The site on this Rosoideae protein, a late embryogenesis abundant protein of the LEA-2 subgroup, posed a mixed chemical problem. Its loops displayed tryptophan, methionine and leucine beside lysine, arginine and glutamate, so a nanobody had to cover a greasy surface while accommodating nearby charges. All structures and outcomes here were computed rather than measured, with each effect judged by comparing predicted interfaces.

Target sequence: MTVFGLTVMKVKTPKAKWGEINVQSLTSVPATPSFDTKFTTQIRIKNTNWGPFKFDAGTATFQYQGAAIGQVAIPKSKAGMRSTKKIDVEVSLNTNALTSSTSLGSDLSSGVLTVTSQVQLKGKVELMLIMKKNKNASMDCTVAFDLSAKNVKSLECK

Starting nanobody: QVQLQESGGGVVGPGGSLRLACAFSGRTDTIAIMAWFRQTPGEERDFVAAILMSSGRTSYGDFVEGRFTITRDNAKNTVNLQMNFLKPEDTADYYCAAPTVDEDGKEDDYWGQGTQVTVSS

A model of the two together, with the target as the first chain:
């Protein structure tokens, strides 16, 4: 089956991204400074392979200027052949550990706070009864929060 | 080149049955896997069933729950999906598909035009 190994059985890397973010609560106090939010979203794992992508439990992380402000667990699961797996999660972010940040107050005063998020989900793609290959689904997203509207201004994933 | 044509969709009451067919032609000697997918408006395609053309081994989406059966007829170049105990949530456009055989990776997978299945109360 050499043709399969060169074309149809070429294992493709699954992709992950956040879905629509629905803000539950958001508190911004520039003078402190402090930022605290809770929101719901989906991690969406797109698998374009002709076989399932089964992945281990993982952790998605969130940062303000590289400093950690929260994380969320992603359970062990699978994305089926040629499909997108959607997993609902609730995320809590806060800046309590960033007591030395000099830019947080000015960013909060500006009305927009930008955070970054990543995940790496380790797993295997099982091409239907032929082979298994190790693959990582990864995500790198930037979220801009509108602090006055208490909502998401923008979400970009690469 | 491979061409795929679905047929057999229609309207049925809950608990009813339909049999979908996917006729394929062209370079059929290159088809290793045939599969059915479904799509509702505003959602991405869901995997329904697949069959390895060489062995007849099958795989099903979790939501199928034993209600659907994929079969092949190599003499007629068709793959069929028998759908039993249909529910309103099975309402969708159903597509057959096959992966391309392209050494350069330049061809998209083969997809049919789709056939509508409607399960009405």
């Amino acid at each position: 089956m050499t043709v399969f190994g060169l074309t149809v059985m070429k294992v493709k890397t699954p992709k992950a991204k956040w879905g629509e973010i629905n803000v539950q609560s958001l508190t911004s106090v520039p003078a402190t400074p402090s930022f605290d939010t809770k929101f719901t979203t989906q991690i969406r794992i797109k698998n374009t392979n002709w076989g399932p992508f089964k992945f281990d439990a993982g952790t998605a992380t969130f940062q303000y200027q590289g400093a950690a402000i929260g994380q969320v667990a992603i359970p062990k699961s699978k994305a089926g052949m040629r499909s997108t797996k959607k997993i609902d999660v609730e995320v809590s972010l806060n800046t309590n550990a960033l007591t030395s940040s000099t830019s947080l107050g000015s960013d909060l005063s500006s009305g927009v706070l930008t955070v970054t998020s990543q995940v790496q989900l380790k797993g295997k793609v099982e091409l239907m009864l032929i082979m298994k290959k190790n693959k990582n689904a990864s995500m790198d997203c930037t979220v801009a929060f509108d602090l006055s509207a208490k909502n998401v201004k923008s979400l970009e994933c690469k | 080149q491979v061409q795929l044509q679905e047929s057999g969709g229609g309207v049925v009451g809950p608990g009813g049955s339909l049999r979908l067919a996917c006729a394929f032609s062209g370079r059929t000697d290159t088809i290793a896997i045939m599969a059915w997918f479904r799509q509702t408006p505003g959602e991405e395609r869901d995997f329904v069933a697949a069959i390895l053309m060489s062995s007849g081994r099958t795989s099903y989406g979790d939501f199928v729950e034993g209600r659907f059966t994929i079969t092949r007829d190599n003499a007629k170049n068709t793959v069929n999906l028998q759908m039993n105990f249909l529910k309103p949530e099975d309402t969708a456009d159903y597509y057959c598909a096959a992966p391309t055989v392209d050494e350069d990776g330049k061809e998209d997978d083969y997809w049919g035009q789709g056939t509508q299945v409607t399960v009405s109360s």

Numbering runs sequentially along each chain, without an antibody scheme. At the start, binder I33, F37, P99 and D109 gathered around target W50, while CDR2 lay against target M128 and L129.

The first design carried T100F in CDR3, where the threonine had only grazed target T7 and V8. Grafting this swap onto the starting nanobody improved its predicted grip, and the variant became the current lead. F100 found no steady partner, but the pose shifted: binder A32 reached target L6, and binder I33 and S59 reached target L129, while CDR2 drew back from target M128. The benefit was probably indirect, through loop shape.

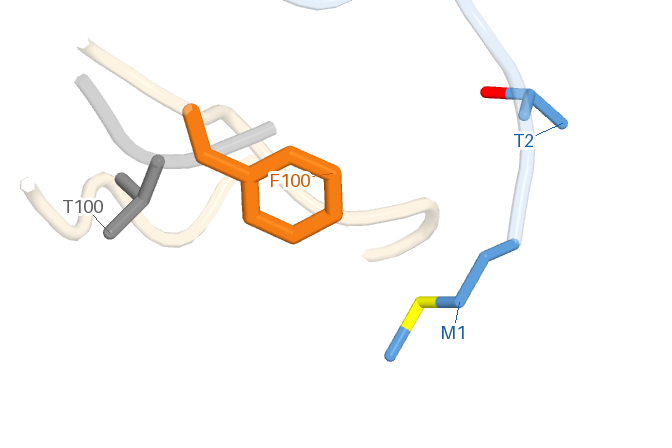
T100F is shown near target M1 and T2, with the old side chain gray, the new one orange and target residues blue. Throughout, dashed lines are the polar contacts of just the one model drawn; the text goes by what most predictions agree on, which may be fewer bonds.

Next came A98V, at a CDR3 alanine on the fringe of target W50. On this prediction, the swap made binding weaker, and it was dropped. Valine engaged W50 no further, and the binder shifted, trading its new contacts with target L6 and L129 for others with target F4 and T7. A branched side chain may have disturbed the base of the loop.

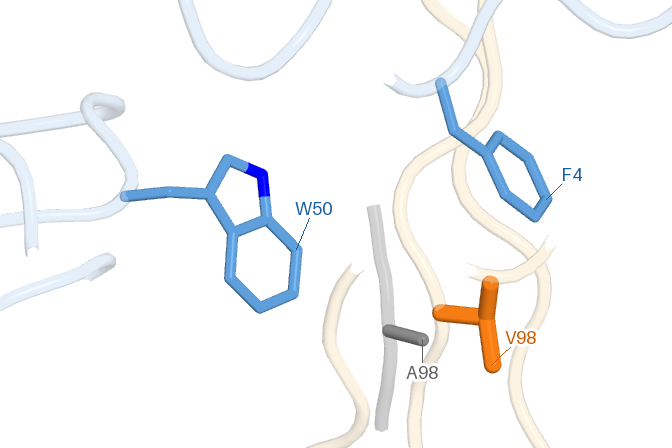
A98V is shown with target F4 and W50.

D108Y replaced a CDR3 aspartate that had no lasting contact with the target. The modelled interaction benefited, and the swap joined T100F in the current lead. The tyrosine had no regular partner either, so the contacts did not explain the gain.

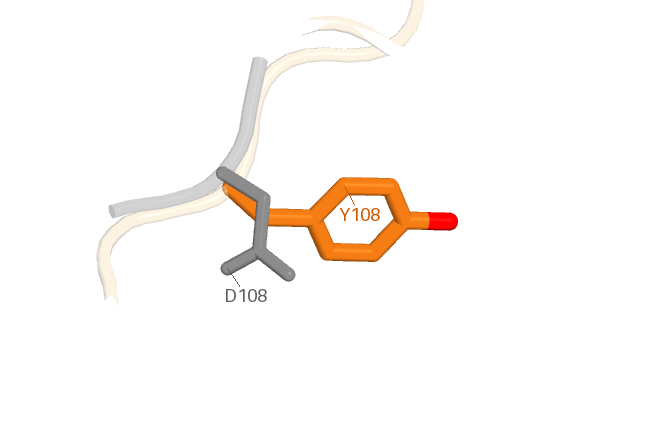
D108Y is shown with no target residue near enough to draw.

E107P changed the neighbouring glutamate, which formed a salt bridge with target K12. With this swap, recognition was predicted to deteriorate sharply, so E107 stayed. Proline made no stable contact, the pose moved, and binder P99 and V101 left target M9. Both the lost charge pair and the backbone constraint of proline could have contributed.

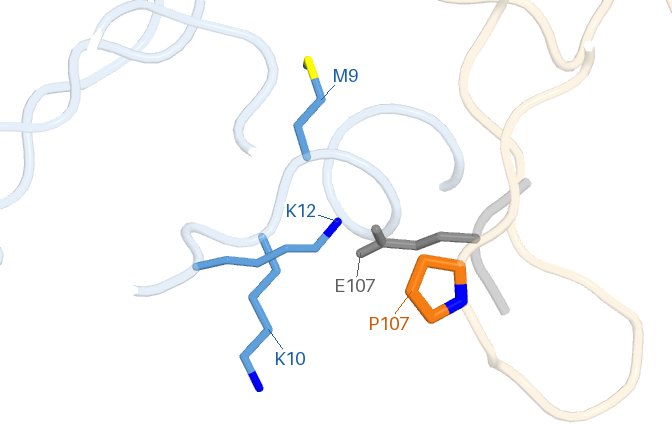
E107P is shown with target M9, K10 and K12.

In CDR2, L52R replaced a leucine that lightly brushed target M128 and I130. Adding it to the current lead improved the computed grip, and it was carried forward. Arginine hydrogen-bonded to the backbone of M128 and rested against I130. Binder R57 also gained a salt bridge with target E126, although binder F47 lost a backbone hydrogen bond to target S83. Arginine probably suited this edge because it combines a long aliphatic stem with a tip that donates hydrogen bonds.

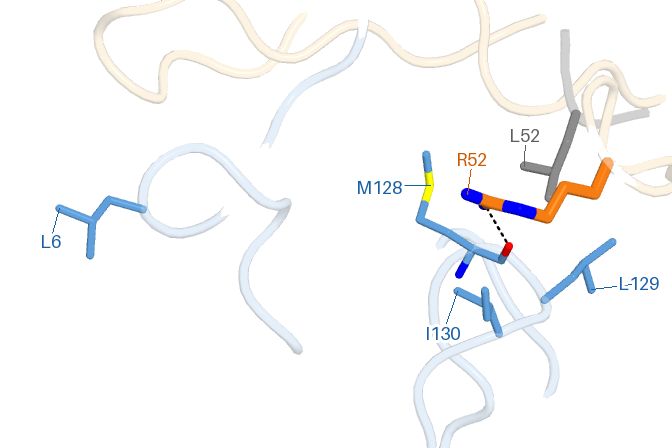
L52R is shown with target L6, M128, L129 and I130.

I33V shortened a CDR1 residue nestled among target W50, M81 and M128. By this prediction, binding was about the same, and the current lead kept isoleucine. Valine retained only the M128 contact, while target L129 exchanged binder S59 for binder R52 as a partner. The extra reach of isoleucine was apparently dispensable.

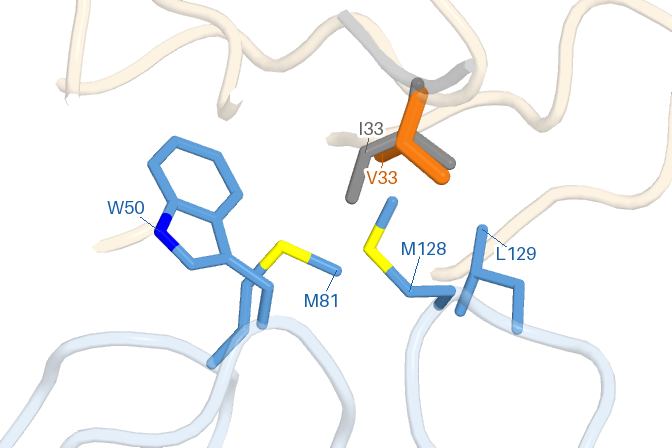
I33V is shown with target W50, M81, M128 and L129.

D109F replaced a CDR3 aspartate that lay against target W50, hydrogen-bonded to it and formed a salt bridge with target R82. The predicted interaction suffered badly, and the design was set aside. Phenylalanine still leaned on W50 but made neither polar bond, and in the shifted pose binder I33 and F37 both lost target M81. The aspartate's directional bonds had likely helped to position the binder in a way that a ring could not.

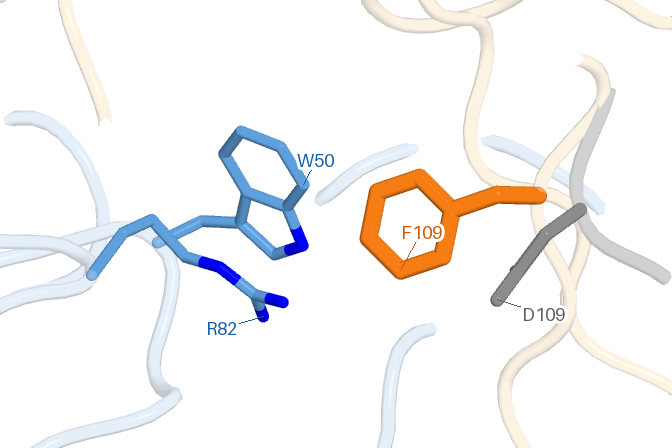
D109F is shown with target W50 and R82, with the old binder overlaid on the new pose.

R52V exchanged the arginine that bonded to the backbone of target M128 and touched target I130. Recognition was expected to deteriorate with this swap, and arginine remained. Valine made nonpolar contact with target M128 and L129, but the hydrogen bond disappeared, as did the bridge from binder R57 to target E126. Hydrophobic contact seemed insufficient to repay those losses.

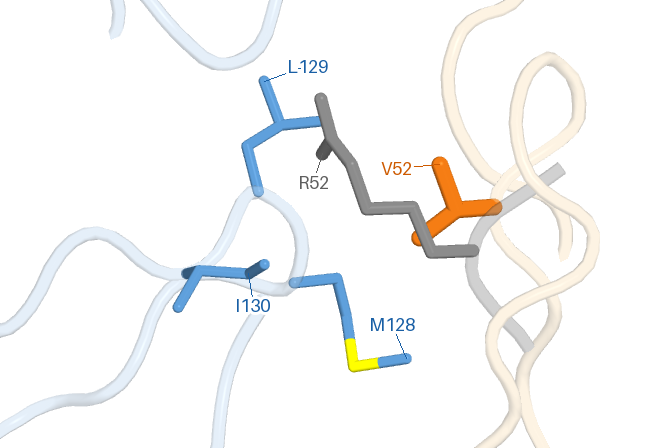
R52V is shown with target M128, L129 and I130.

I51A trimmed a CDR2 isoleucine in marginal contact with target L129. Grafting it onto the current lead left the modelled grip essentially unchanged, and it was not adopted. Alanine skimmed L129 in the same way, suggesting that this side chain contributed little to the interface.

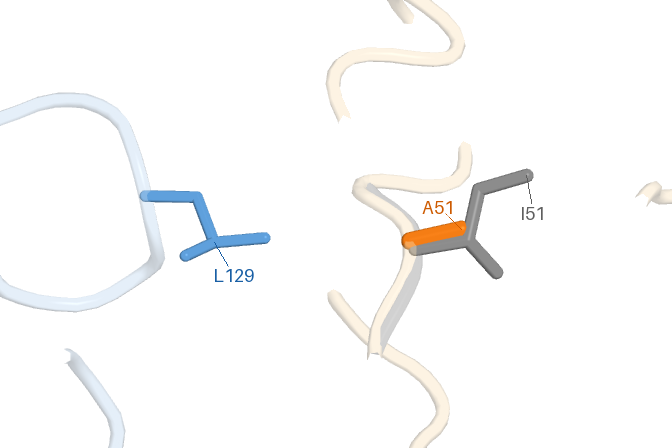
I51A is shown with target L129.

A35R altered a CDR1 alanine that just reached target W50 and M81. On this prediction, binding became far weaker, and the swap was discarded. The variant could not be placed reliably on the target, so there were no new contacts to interpret. A long, charged side chain plausibly could not fit beside those nonpolar residues, with target R82 also nearby.

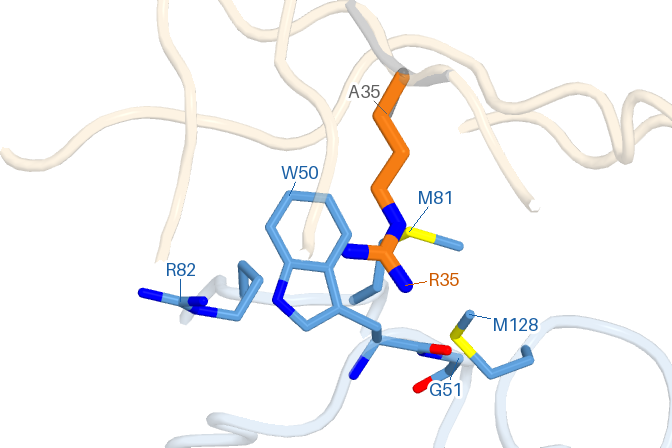
A35R is overlaid on the earlier design's pose, with target W50, G51, M81, R82 and M128.

R52W put an indole in place of the arginine that engaged target I130 and the backbone of target M128. The computed interaction suffered heavily, and the current lead stood. Tryptophan spread over target M81, M128 and L129 in an altered pose, without the hydrogen bond or the bridge from binder R57 to target E126. Leucine, valine and tryptophan had all fallen short of arginine, which pointed to a polar requirement, with bulk perhaps an added penalty here.

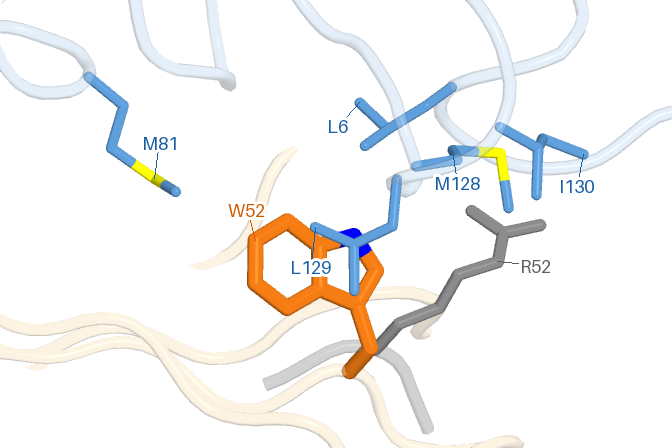
R52W is shown with target L6, M81, M128, L129 and I130.

E107D shortened a glutamate that, in the current lead, lay along target M9, hydrogen-bonded to the backbone of target K10 and paired with target K12. Once this swap was made, predicted recognition deteriorated, and glutamate was retained. Aspartate preserved only the salt bridge. Charge alone appeared inadequate, with glutamate's extra methylene probably supplying the reach for the other contacts.

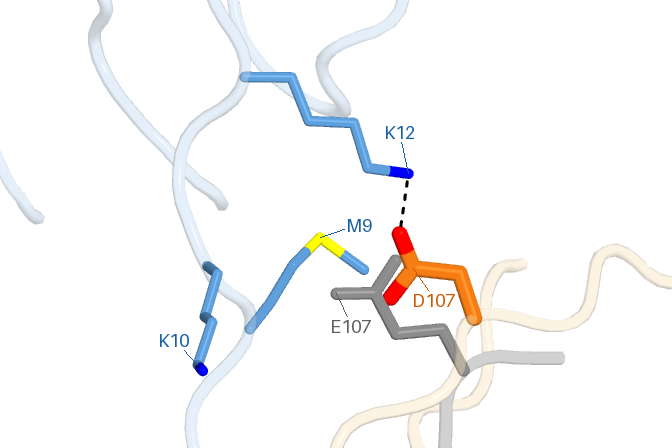
E107D is shown with target M9, K10 and K12.

A35T revisited the alanine at the margin of target W50 and M81. Placing it in the current lead loosened the predicted grip, so it was left out. Threonine pressed more closely on both residues, but binder P99 lost target M9 and binder E107 lost its hydrogen bond to target K10. Together with A35R, this suggested that there was little spare room at this position.

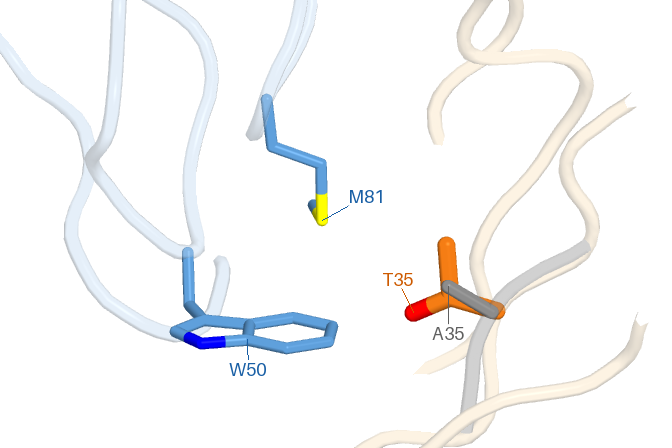
A35T is shown with target W50 and M81.

A50G removed a CDR2 methyl group that sat against target M81. In the model, this made binding weaker, and alanine was kept. Glycine made only a glancing contact with target L129, and binder I33 exchanged target W50 for L129. The methyl probably filled a small gap, though glycine's flexibility may also have mattered.

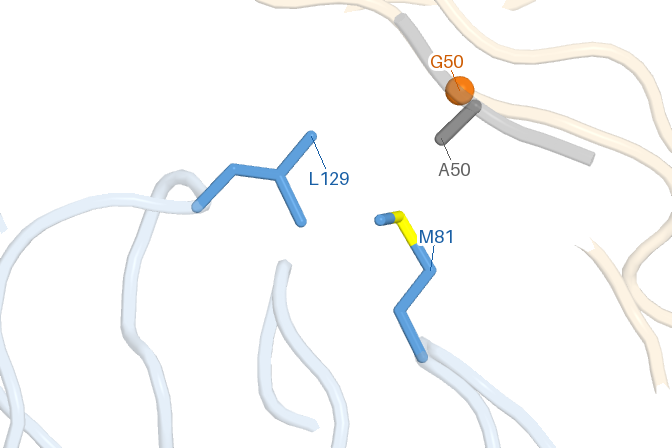
A50G is shown with target M81 and L129.

E103G removed a CDR3 side chain with no persistent target partner. The predicted interaction was largely unaffected, and the swap was not taken up. Glycine only grazed target T7, consistent with a position peripheral to the interface.

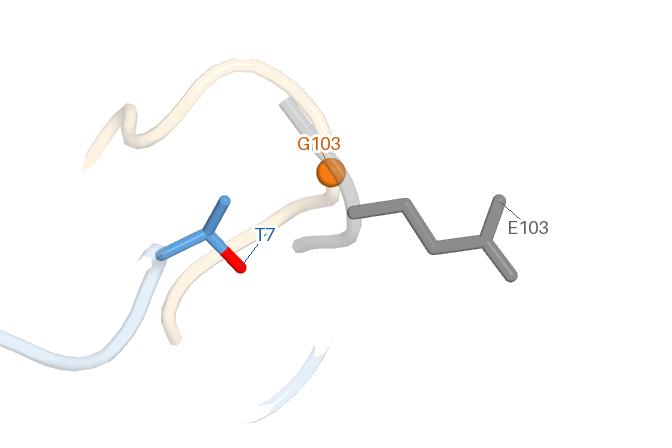
E103G is shown with target T7.

The best design overall combined T100F, D108Y and L52R. Its interface was modelled with confidence, and its predicted binding was far better than that of the starting nanobody.

Final sequence: QVQLQESGGGVVGPGGSLRLACAFSGRTDTIAIMAWFRQTPGEERDFVAAIRMSSGRTSYGDFVEGRFTITRDNAKNTVNLQMNFLKPEDTADYYCAAPFVDEDGKEYDYWGQGTQVTVSS

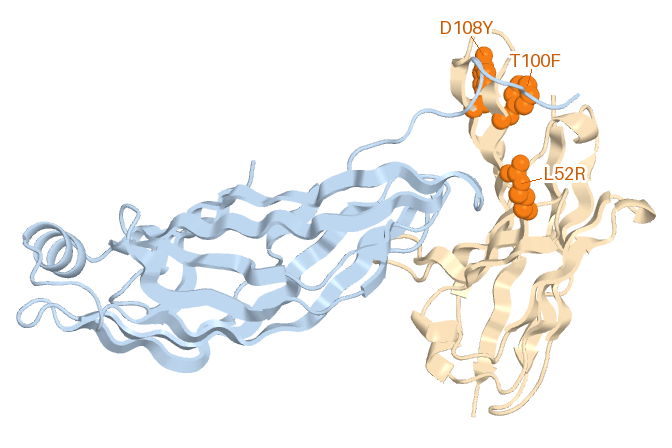
The final complex is shown with the target pale blue, the binder pale orange and the side chains that differ from the start as orange spheres.

The predictions favored a close nonpolar fit around target W50, M81 and M128, supplied by binder I33, F37, F47, A50 and P99, although F37, F47 and P99 were never varied. Alanine was preferred at binder positions 35, 50 and 98, while positions 33, 51 and 103 tolerated smaller residues. Aromatic residues were favored at binder positions 100 and 108, despite making no steady contact.

Around that core, the predictions favored polar side chains with the reach to meet specific partners: binder R52 for the backbone of target M128, binder E107 for target K12 and the K10 backbone, and binder D109 for target W50 and R82. They argued against nonpolar replacements at these anchors, against shortening E107, and against adding bulk at binder positions 35 or 98.